The target was an archaeal DUF83 domain-containing protein.

Target sequence: MKREIISDIYDMIRKGIENYRAATDVVTKTDIYDIIEDTFNSLLKVEDDAISVEEVSRCLREAYFERKSPMERTQKQMLEVIIQRGILNTFAKPVRGEVSIESSDDNYGKNVKIRLVGTADRVEDDCVVMFRIVKELPEIPYAEHFMQMNAYLHIFNKEEGVIAYFDNDGNEVEFIVPKNEALYKETIRRVRILHTLLKNGVVPVVEPSNMCSTCPYNELCYYPSEDKERIGFWSRGRWSELRKQGSREEKVW

Starting nanobody (VHH) sequence: EVKLVESGGGLVQPGGSLRLSCAASGRTSSLKLIGWYRQTPGKQRDLVAGIVQDRMLIHGDSVKGRFTISRDNTKNTVYLQMNSLKPEDTAVYYCAASHKILMYEGRIDYWGQGTQVTVSS

This is the structural model for those sequences.
């Protein structure tokens, strides 16, 4: 069973490569670099007038830097993202969705609408599905995926979702995640904060978490020890409390 | 150690209805998913409908709105009600079950023998 799932995924990647090659008679090194860059950019493109589910489900400072000071990625880094998405697409039928979020502008009485957008891997009759490839299978869903799924459940009006994790050895775990209204209120708050900070050019506060180990903006992100008590939502204690209790995080934004 | 037996297939005219049954026996308490696939000659098996954890429904795009999956827990039986049948619904219908939540062909642990459904005038 474990080896069969891995074999199916590899066969589907091989077929994808073969179909691409059949569409072009000659694939040169320059052509490959252009394809990688174009594909990568299409996977990460977020419209200037929208906020993505992914942006508010990770660190807001990371999202800010990605918009204002995007780092250059190597071809290897881009290819790793493309390959993971290609593997996951063997199970996915991606569905884009959005909701409009009302926000009070600090201009006299003017309300603005912020588009929260995202793409779920599958939307079934009674659930939303997410697929993720991870180095280590978790005992509970990773926090960013909890927030992503909850956003999708509200966007697509479903009561439960399934997060399926796969590792590099073909092992898997699956979790059912129910809709959580308190977590969605935090998502809305994060959308409003990111929108305002991007508009005003103000860098969000730090949000130390295990996500920092994979953050490409580590070198831009200054975290002096005196600021540790003014930390964002993803501090471990605040996330755990909100997930269970529905309490909003007390904040310095 | 789970056995699935389909019944209810047959010949029906276009626009007609048919109900398939799948009786599950053995160690069924560990099953997380049960449902239906279908296969036309020369093609891969396609998802028709499934029940995840006895409550979440999934349907294939081509049958949405026409087919309904249901379960009778007292008889350990799953039903597929097929309405407004079209000639393209002609296929062998397989009951499928898994210890996993999601119902994609590579993840199915148990298959029934299949029952033929033919829609023709």
């Amino acid at each position: 069973m474990k080896r069969e799932i891995i074999s199916d995924i590899y066969d589907m990647i091989r077929k994808g490569i073969e179909n691409y090659r059949a569409a072009t008679d000659v694939v040169t090194k320059t052509d490959i670099y252009d394809i990688i860059e174009d594909t990568f950019n299409s996977l990460l493109k977020v419209e200037d007038d929208a906020i993505s589910v992914e942006e508010v489900s990770r660190c807001l400072r990371e999202a800010y830097f990605e918009r204002k000071s995007p780092m250059e990625r190597t071809q290897k880094q881009m290819l790793e993202v493309i390959i993971q998405r290609g593997i996951l697409n063997t199970f996915a039928k991606p569905v884009r969705g959005e909701v409009s979020i009302e926000s009070s502008d600090d201009n006299y009485g003017k309300n603005v609408k912020i588009r929260l957008v995202g793409t779920a891997d599958r939307v079934e009759d009674d659930c939303v599905v997410m697929f993720r490839i991870v180095k280590e299978l978790p005992e509970i869903p990773y926090a960013e995926h909890f927030m992503q799924m909850n956003a999708y459940l509200h966007i697509f009006n479903k009561e439960e979702g399934v997060i399926a994790y796969f590792d590099n050895d073909g092992n898997e775990v699956e979790f059912i995640v129910p809709k959580n209204e308190a977590l969605y209120k935090e998502t809305i708050r994060r959308v409003r904060i990111l929108h305002t900070l991007l508009k005003n050019g103000v860098v969000p506060v730090v949000e130390p978490s295990n996500m920092c180990s994979t953050c490409p903006y580590n070198e831009l992100c200054y975290y002096p020890s005196e600021d540790k008590e003014r930390i964002g939502f993803w501090s471990r204690g605040r996330w755990s409390e909100l997930r269970k209790q529905g309490s909003r995080e007390e904040k310095v934004w | 150690e789970v056995k699935l037996v389909e019944s209810g297939g047959g010949l029906v005219q276009p626009g007609g209805s048919l109900r398939l049954s799948c009786a599950a026996s053995g160690r069924t308490s560990s099953l997380k998913l049960i449902g239906w696939y279908r296969q036309t000659p020369g093609k891969q098996r396609d998802l028709v409908a499934g029940i995840v954890q006895d409550r979440m429904l999934i349907h294939g795009d081509s049958v949405k709105g026409r087919f309904t999956i249901s379960r009778d827990n007292t008889k350990n039986t799953v039903y597929l009600q097929m309405n407004s049948l079209k000639p393209e619904d002609t296929a062998v219908y397989y009951c499928a079950a898994s210890h996993k939540i999601l119902m994609y062909e590579g993840r199915i642990d148990y298959w029934g023998q299949g029952t033929q459904v033919t829609v023709s005038s």

Every structure and outcome described here was computed by comparing predicted complexes, and none was measured.

## Variant 1: I101R

The starting design served as the first baseline, and I101R replaced its CDR3 residue Ile101 with arginine (numbering is sequential along each chain). The contacts of Ile101 were unknown, since the starting binder could not be placed reliably on the target.

With I101R, the binder was expected to bind less tightly. Its placement remained uncertain, so no contact could explain the decline, and the substitution was dropped.

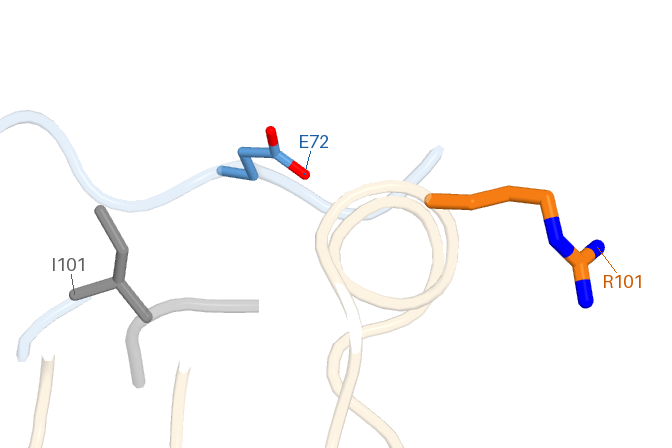
I101R near target Glu72, with the old binder laid onto the new pose, the old side chain in gray, the new one in orange and the target in blue. Only one of the repeated predictions is pictured each time, with dashes for its possible hydrogen bonds; only those that persist from model to model count as bonds in the text.

## Variant 2: M56T

M56T exchanged Met56 in the binder's CDR2, whose partners were likewise unknown, for the shorter, more polar threonine.

Predicted affinity decreased relative to the baseline. Neither design had a dependable binding mode from which to read a cause, and Met56 stayed.

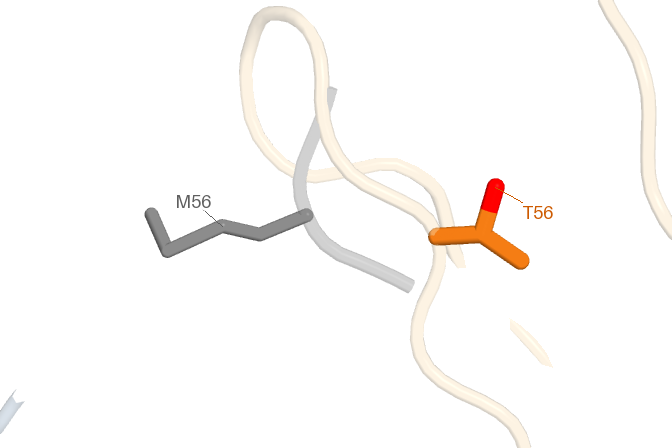
M56T, with the old binder laid onto the new pose and no target residue near enough to draw.

## Variant 3: I101L

I101L replaced Ile101 in CDR3, still without assignable contacts, with its isomer leucine.

The prediction was for a far better binder, now with a well-defined position on the target. Leu101 lay against the target's strand residues Val162, Glu174 and Ile176, and its backbone hydrogen-bonded to Glu174. Isoleucine and leucine are similarly hydrophobic, so shape was the likely difference. Leucine branches one carbon farther from the backbone, which may have let the loop approach the strands closely enough for that bond. This variant became the baseline.

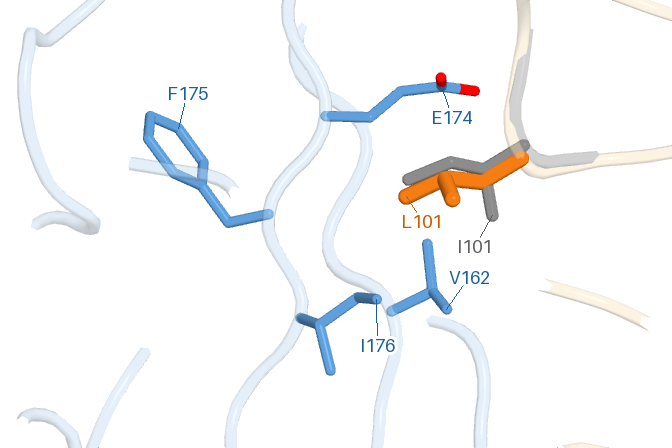
I101L with target Val162, Glu174, Phe175 and Ile176.

## Variant 4: R55K and R107H

R55K in CDR2 and R107H in CDR3 were made together. In the baseline, binder Arg55 formed a salt bridge with target Glu160, while binder Arg107 paired with target Glu172 and Glu174.

As a result of these substitutions, much of the predicted affinity was lost, and the binder no longer had a reliable placement. Lysine keeps the positive charge but lacks arginine's reach and broad hydrogen-bonding group, and histidine is shorter still and mostly neutral. Either might have disrupted the pairing with the glutamates, but this variant could not separate their effects. Neither was kept.

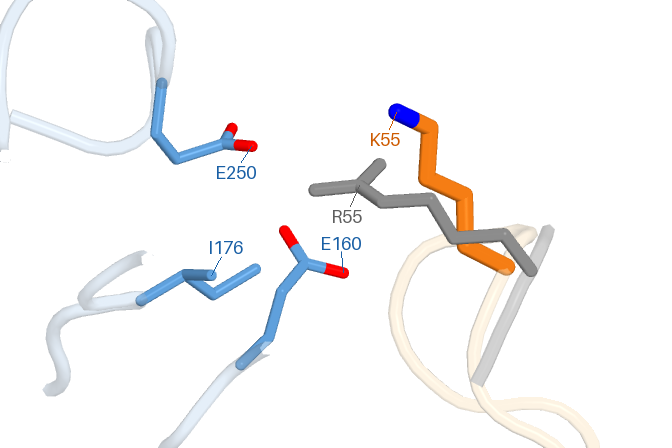
R55K with target Glu160, Ile176 and Glu250, the variant laid onto the baseline's pose.

## Variant 5: R107H

R107H was next made alone, replacing the binder arginine that bridged target Glu172 and Glu174 while leaving Arg55 in place.

The modelled consequence was greatly weakened binding, again without a trustworthy arrangement of the complex. R107H was therefore enough for a large decline without R55K. Histidine probably offered neither the charge nor the length to engage these neighboring acidic side chains together. The baseline was unchanged.

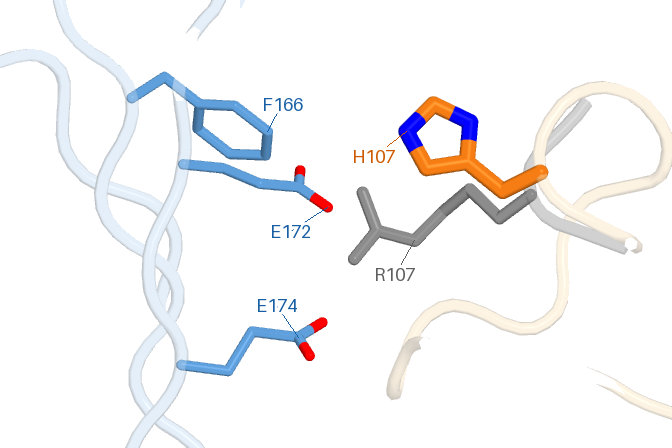
R107H overlaid on the baseline's pose, beside target Phe166, Glu172 and Glu174.

## Variant 6: R107Y

R107Y put tyrosine in place of the same CDR3 arginine, the salt-bridge partner of target Glu172 and Glu174.

The R107Y variant was predicted to show far weaker binding than the baseline, and its contacts could not be established. Tyrosine is large and can donate a hydrogen bond, but it is uncharged. Bulk and polarity were apparently no substitute for a positive charge beside these glutamates, and Arg107 was retained.

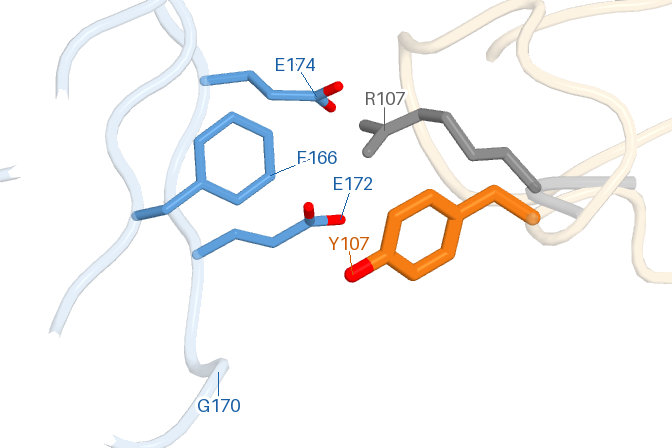
R107Y overlaid on the baseline's pose, beside target Phe166, Gly170, Glu172 and Glu174.

## Variant 7: M56F

M56F introduced an aromatic ring into CDR2. In the baseline, binder Met56 rested against target Asp126, Cys127, Glu160 and Ile176.

With M56F, the binder was expected to bind less tightly. Phe56 kept Asp126 and Cys127 and reached target Val162, but gave up Glu160 and Ile176, although binder Arg55 now touched Ile176. Flexible methionine probably followed this surface between loop and strands better than a rigid ring could. The substitution was discarded.

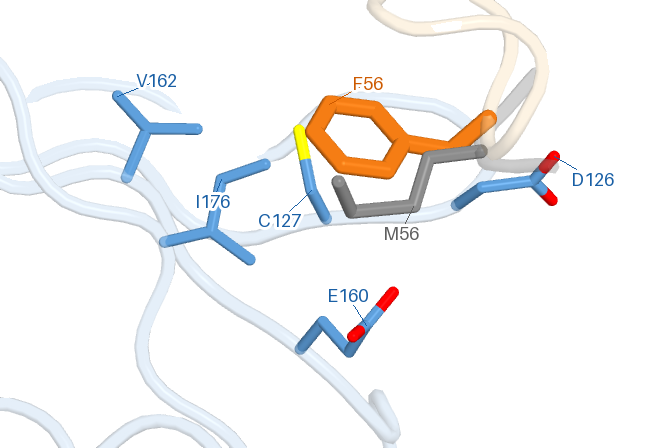
M56F among target Asp126, Cys127, Glu160, Val162 and Ile176.

## Variant 8: R55S

R55S shortened binder Arg55, the CDR2 residue that paired with target Glu160, to serine.

Computed affinity decreased sharply relative to the baseline, and the binder's position became uncertain. Small, neutral serine cannot form a salt bridge, which suggested that the pairing with Glu160 was an important anchor for CDR2. Arg55 stayed.

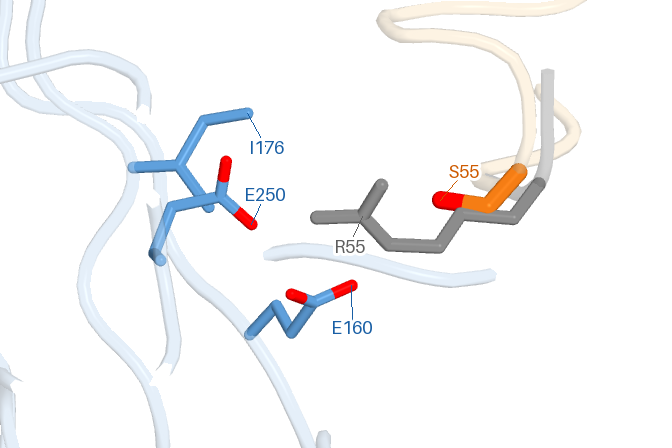
R55S with target Glu160, Ile176 and Glu250, the variant laid onto the baseline's pose.

## Variant 9: R107S

R107S placed serine in CDR3, where binder Arg107 had engaged target Glu172 and Glu174.

By prediction this was a far worse binder, with no dependable placement. Histidine, tyrosine and serine differ widely in size, yet all fared poorly on this baseline. The simplest inference was that each lacked arginine's positive charge at the end of a long side chain. R107S was not carried forward.

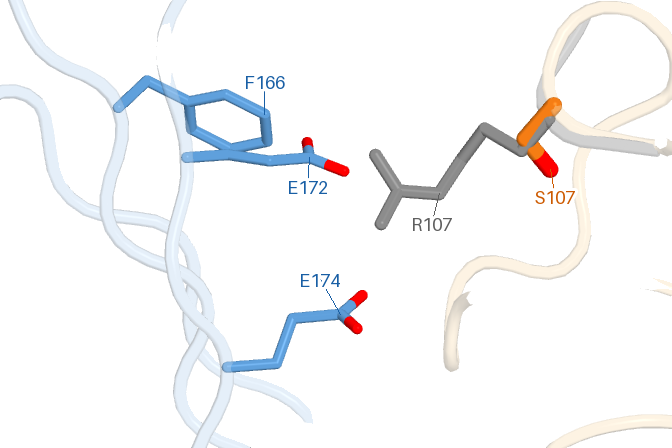
R107S overlaid on the baseline's pose, beside target Phe166, Glu172 and Glu174.

## Variant 10: L57M and M103F

L57M in CDR2 was combined with M103F in CDR3. Binder Leu57 had leaned against target Asp126 and hydrogen-bonded to it through the main chain, including a backbone-to-backbone link. Binder Met103 had no consistent target contact.

As a result of the pair, predicted affinity was gained. Met57 preserved the backbone bonds but lost the packing against Asp126, and Phe103 found no regular partner. Elsewhere, binder Leu102 lost contact with target Val129 and Val162, and binder Tyr104 lost its hydrogen bond to target Arg122. These contacts did not explain the gain, and neither substitution could be credited alone. Both entered the baseline, joining I101L.

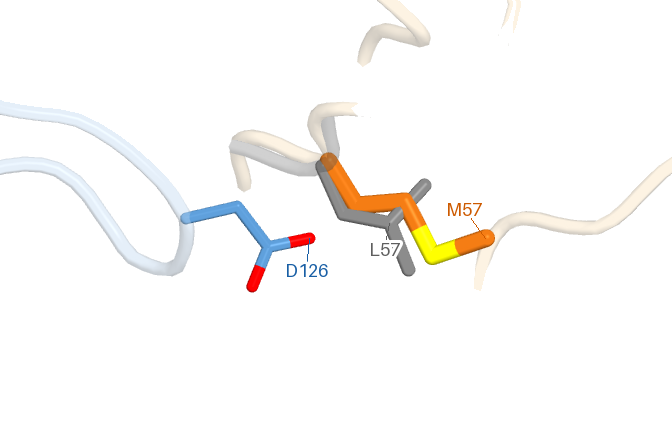
L57M beside target Asp126.

## Variant 11: I34M and Q53R

I34M in CDR1 came together with Q53R in CDR2. Binder Ile34 had no persistent contact with the target, whereas binder Gln53 lay against target Ile176 and Glu250.

The computed consequence was weakened binding. Neither Met34 nor Arg53 engaged the target consistently, so the added positive charge yielded no lasting salt bridge with Glu250. Binder Leu102 regained target Val129 and Val162 but lost its backbone hydrogen bond to Glu174, and binder Met56 lost target Glu160. The losses may have outweighed the recovered packing, though the share of each substitution was unknown. Both were dropped.

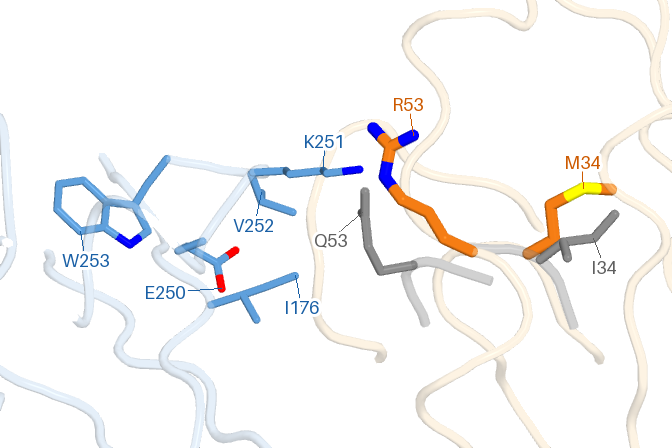
Q53R and I34M, with target Ile176, Glu250, Lys251, Val252 and Trp253.

## Variant 12: K32R

K32R exchanged one basic residue for another in CDR1, where binder Lys32 had no regular target partner in this baseline.

The K32R variant was predicted to show binding on par with the baseline. Arg32 formed no lasting contact either, and keeping the charge at a loosely engaged position presumably changed little. Lys32 was retained.

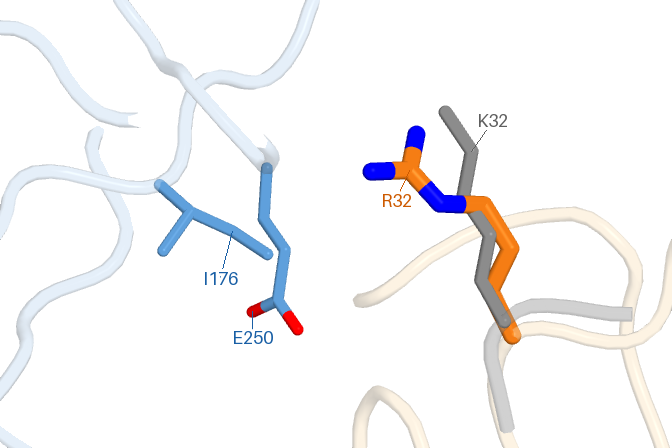
K32R with target Ile176 and Glu250.

## Variant 13: L33S

L33S replaced hydrophobic Leu33 in the binder's CDR1 with small, polar serine. The leucine had made no sustained contact with the target.

With L33S, the binder was expected to bind more tightly. Ser33 had no consistent target partner either, but binder Met56 gained target Val162, and binder Leu102 recovered Val129 and Val162. The effect was thus probably indirect: a smaller side chain in CDR1 may have given CDR2 and CDR3 room to settle against the hydrophobic strand surface. L33S was added to the baseline.

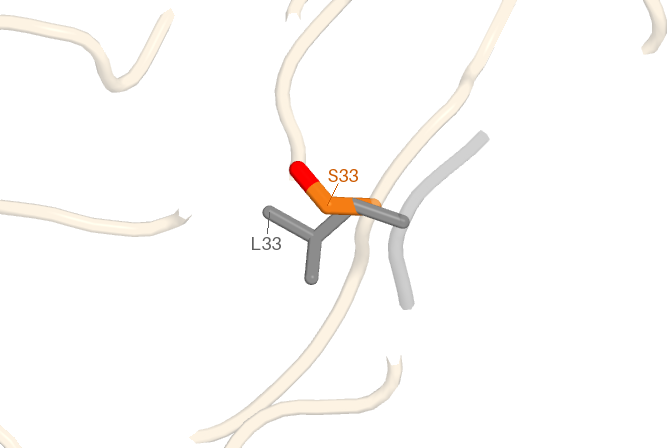
L33S, with no target residue near enough to draw.

## Variant 14: R107H

R107H was repeated on the baseline that now included L33S, L57M and M103F. Binder Arg107 still formed salt bridges with target Glu172 and Glu174.

Predicted affinity decreased relative to the baseline, though less severely than in variant 5, and this time the complex remained well defined. His107 hydrogen-bonded to Glu172, but the salt bridges were gone, and binder Met56 lost target Val162. The improved baseline may have tolerated the substitution better, yet a hydrogen bond apparently could not replace the charge pairing. Arg107 stayed.

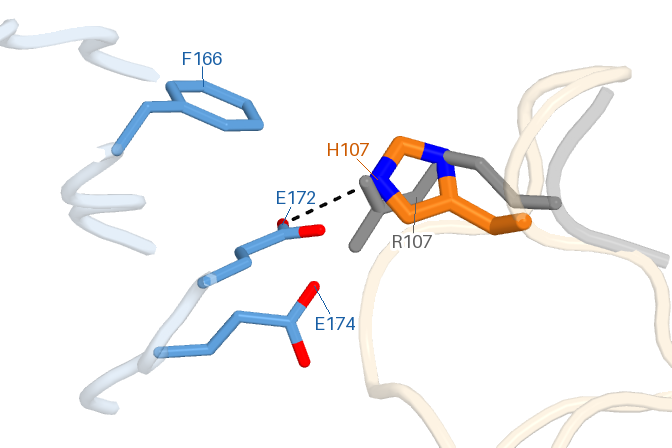
R107H with target Phe166, Glu172 and Glu174.

## Variant 15: M56Y and L101R

M56Y in CDR2 was combined with L101R in CDR3. Binder Met56 had touched target Asp126, Cys127, Glu160, Val162 and Ile176. Binder Leu101 had covered target Val162, Glu174 and Ile176, with a backbone hydrogen bond to Glu174.

The prediction was for a far worse binder, which could no longer be positioned reliably. Both substitutions brought larger, more polar groups to the hydrophobic patch at Val162 and Ile176. A ring at position 56 and arginine at 101 had each been unfavorable earlier, so either or both could have been responsible. Neither was kept.

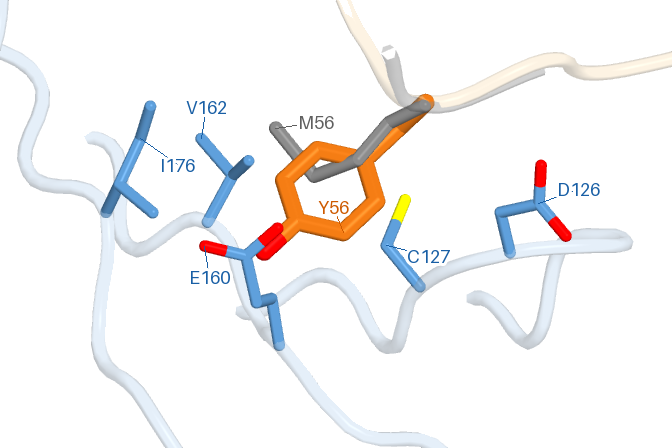
M56Y overlaid on the baseline's pose, among target Asp126, Cys127, Glu160, Val162 and Ile176.

## Variant 16: L102I

L102I moved the side-chain branch of CDR3 residue Leu102 closer to the backbone. The leucine had nestled against target Val129, Phe131 and Val162, and its backbone had hydrogen-bonded to Glu174.

As a result of L102I, predicted affinity fell. Ile102 kept Phe131, Val162 and the backbone bond but traded Val129 for target Ala164, while binder Tyr104 lost its packing against target Glu124. As at position 101, leucine's shape seemed to suit the strand surface better than isoleucine's. Leu102 was retained.

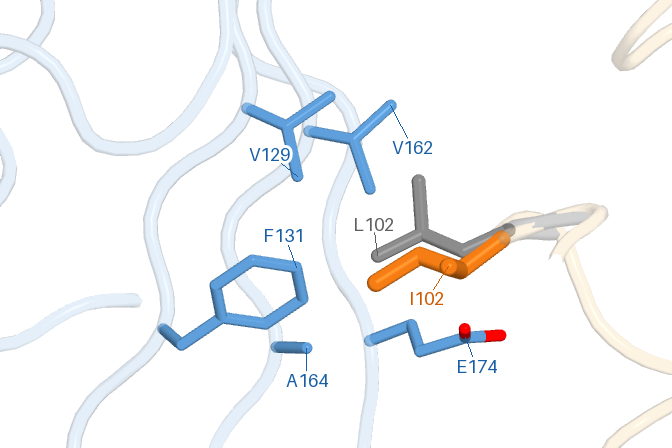
L102I with target Val129, Phe131, Val162, Ala164 and Glu174.

## The final design and what the target wanted

The best design overall was variant 13, which carried L33S, L57M, I101L and M103F. It was predicted to bind far better than the start, through a confidently modelled interface.

Final sequence: EVKLVESGGGLVQPGGSLRLSCAASGRTSSLKSIGWYRQTPGKQRDLVAGIVQDRMMIHGDSVKGRFTISRDNTKNTVYLQMNSLKPEDTAVYYCAASHKLLFYEGRIDYWGQGTQVTVSS

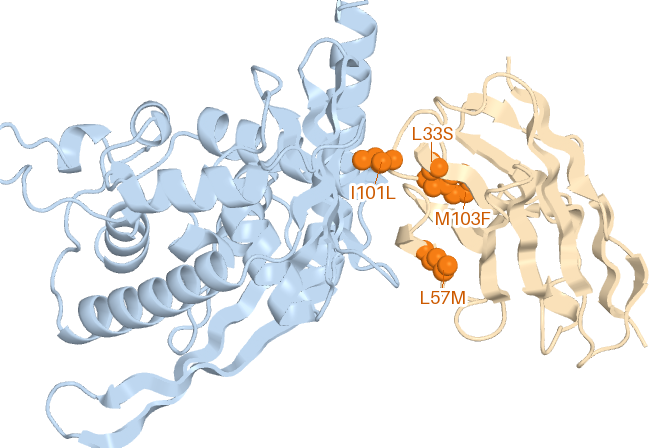
The whole final complex, with the target in pale blue, the binder in pale orange and the side chains that differ from the start as orange spheres.

The predictions favored a closely fitted hydrophobic center flanked by positive charges. Binder Leu101 and Leu102 covered the target's strand surface at Val129, Phe131, Val162 and Ile176, while their backbones bonded to Glu174. Flexible Met56 spanned from that patch to the target loop at Asp126 and Cys127. Arginine was preferred at binder position 55, opposite Glu160, and at 107, opposite Glu172 and Glu174. Small serine was favored over leucine at 33, probably indirectly, while Met57 and Phe103 were supported only as a pair.

Around this center, the binder's Met57 backbone bonded to target Asp126, Gln53 touched target Ile176, and Lys32 now met target Trp253. Other contacts were never tested by substitution: binder Ile58 with target Glu124, His59 and Lys64 with Asp125, Asp61 with Lys93, Lys100 with Glu172, and Tyr104 with Arg122, Glu124 and Phe131.

On the binder, the predictions argued against isoleucine at 101 or 102, arginine at 101, and threonine or phenylalanine at 56. They also disfavored every uncharged replacement tried for Arg55 or Arg107, the residues that paired with the target's glutamates.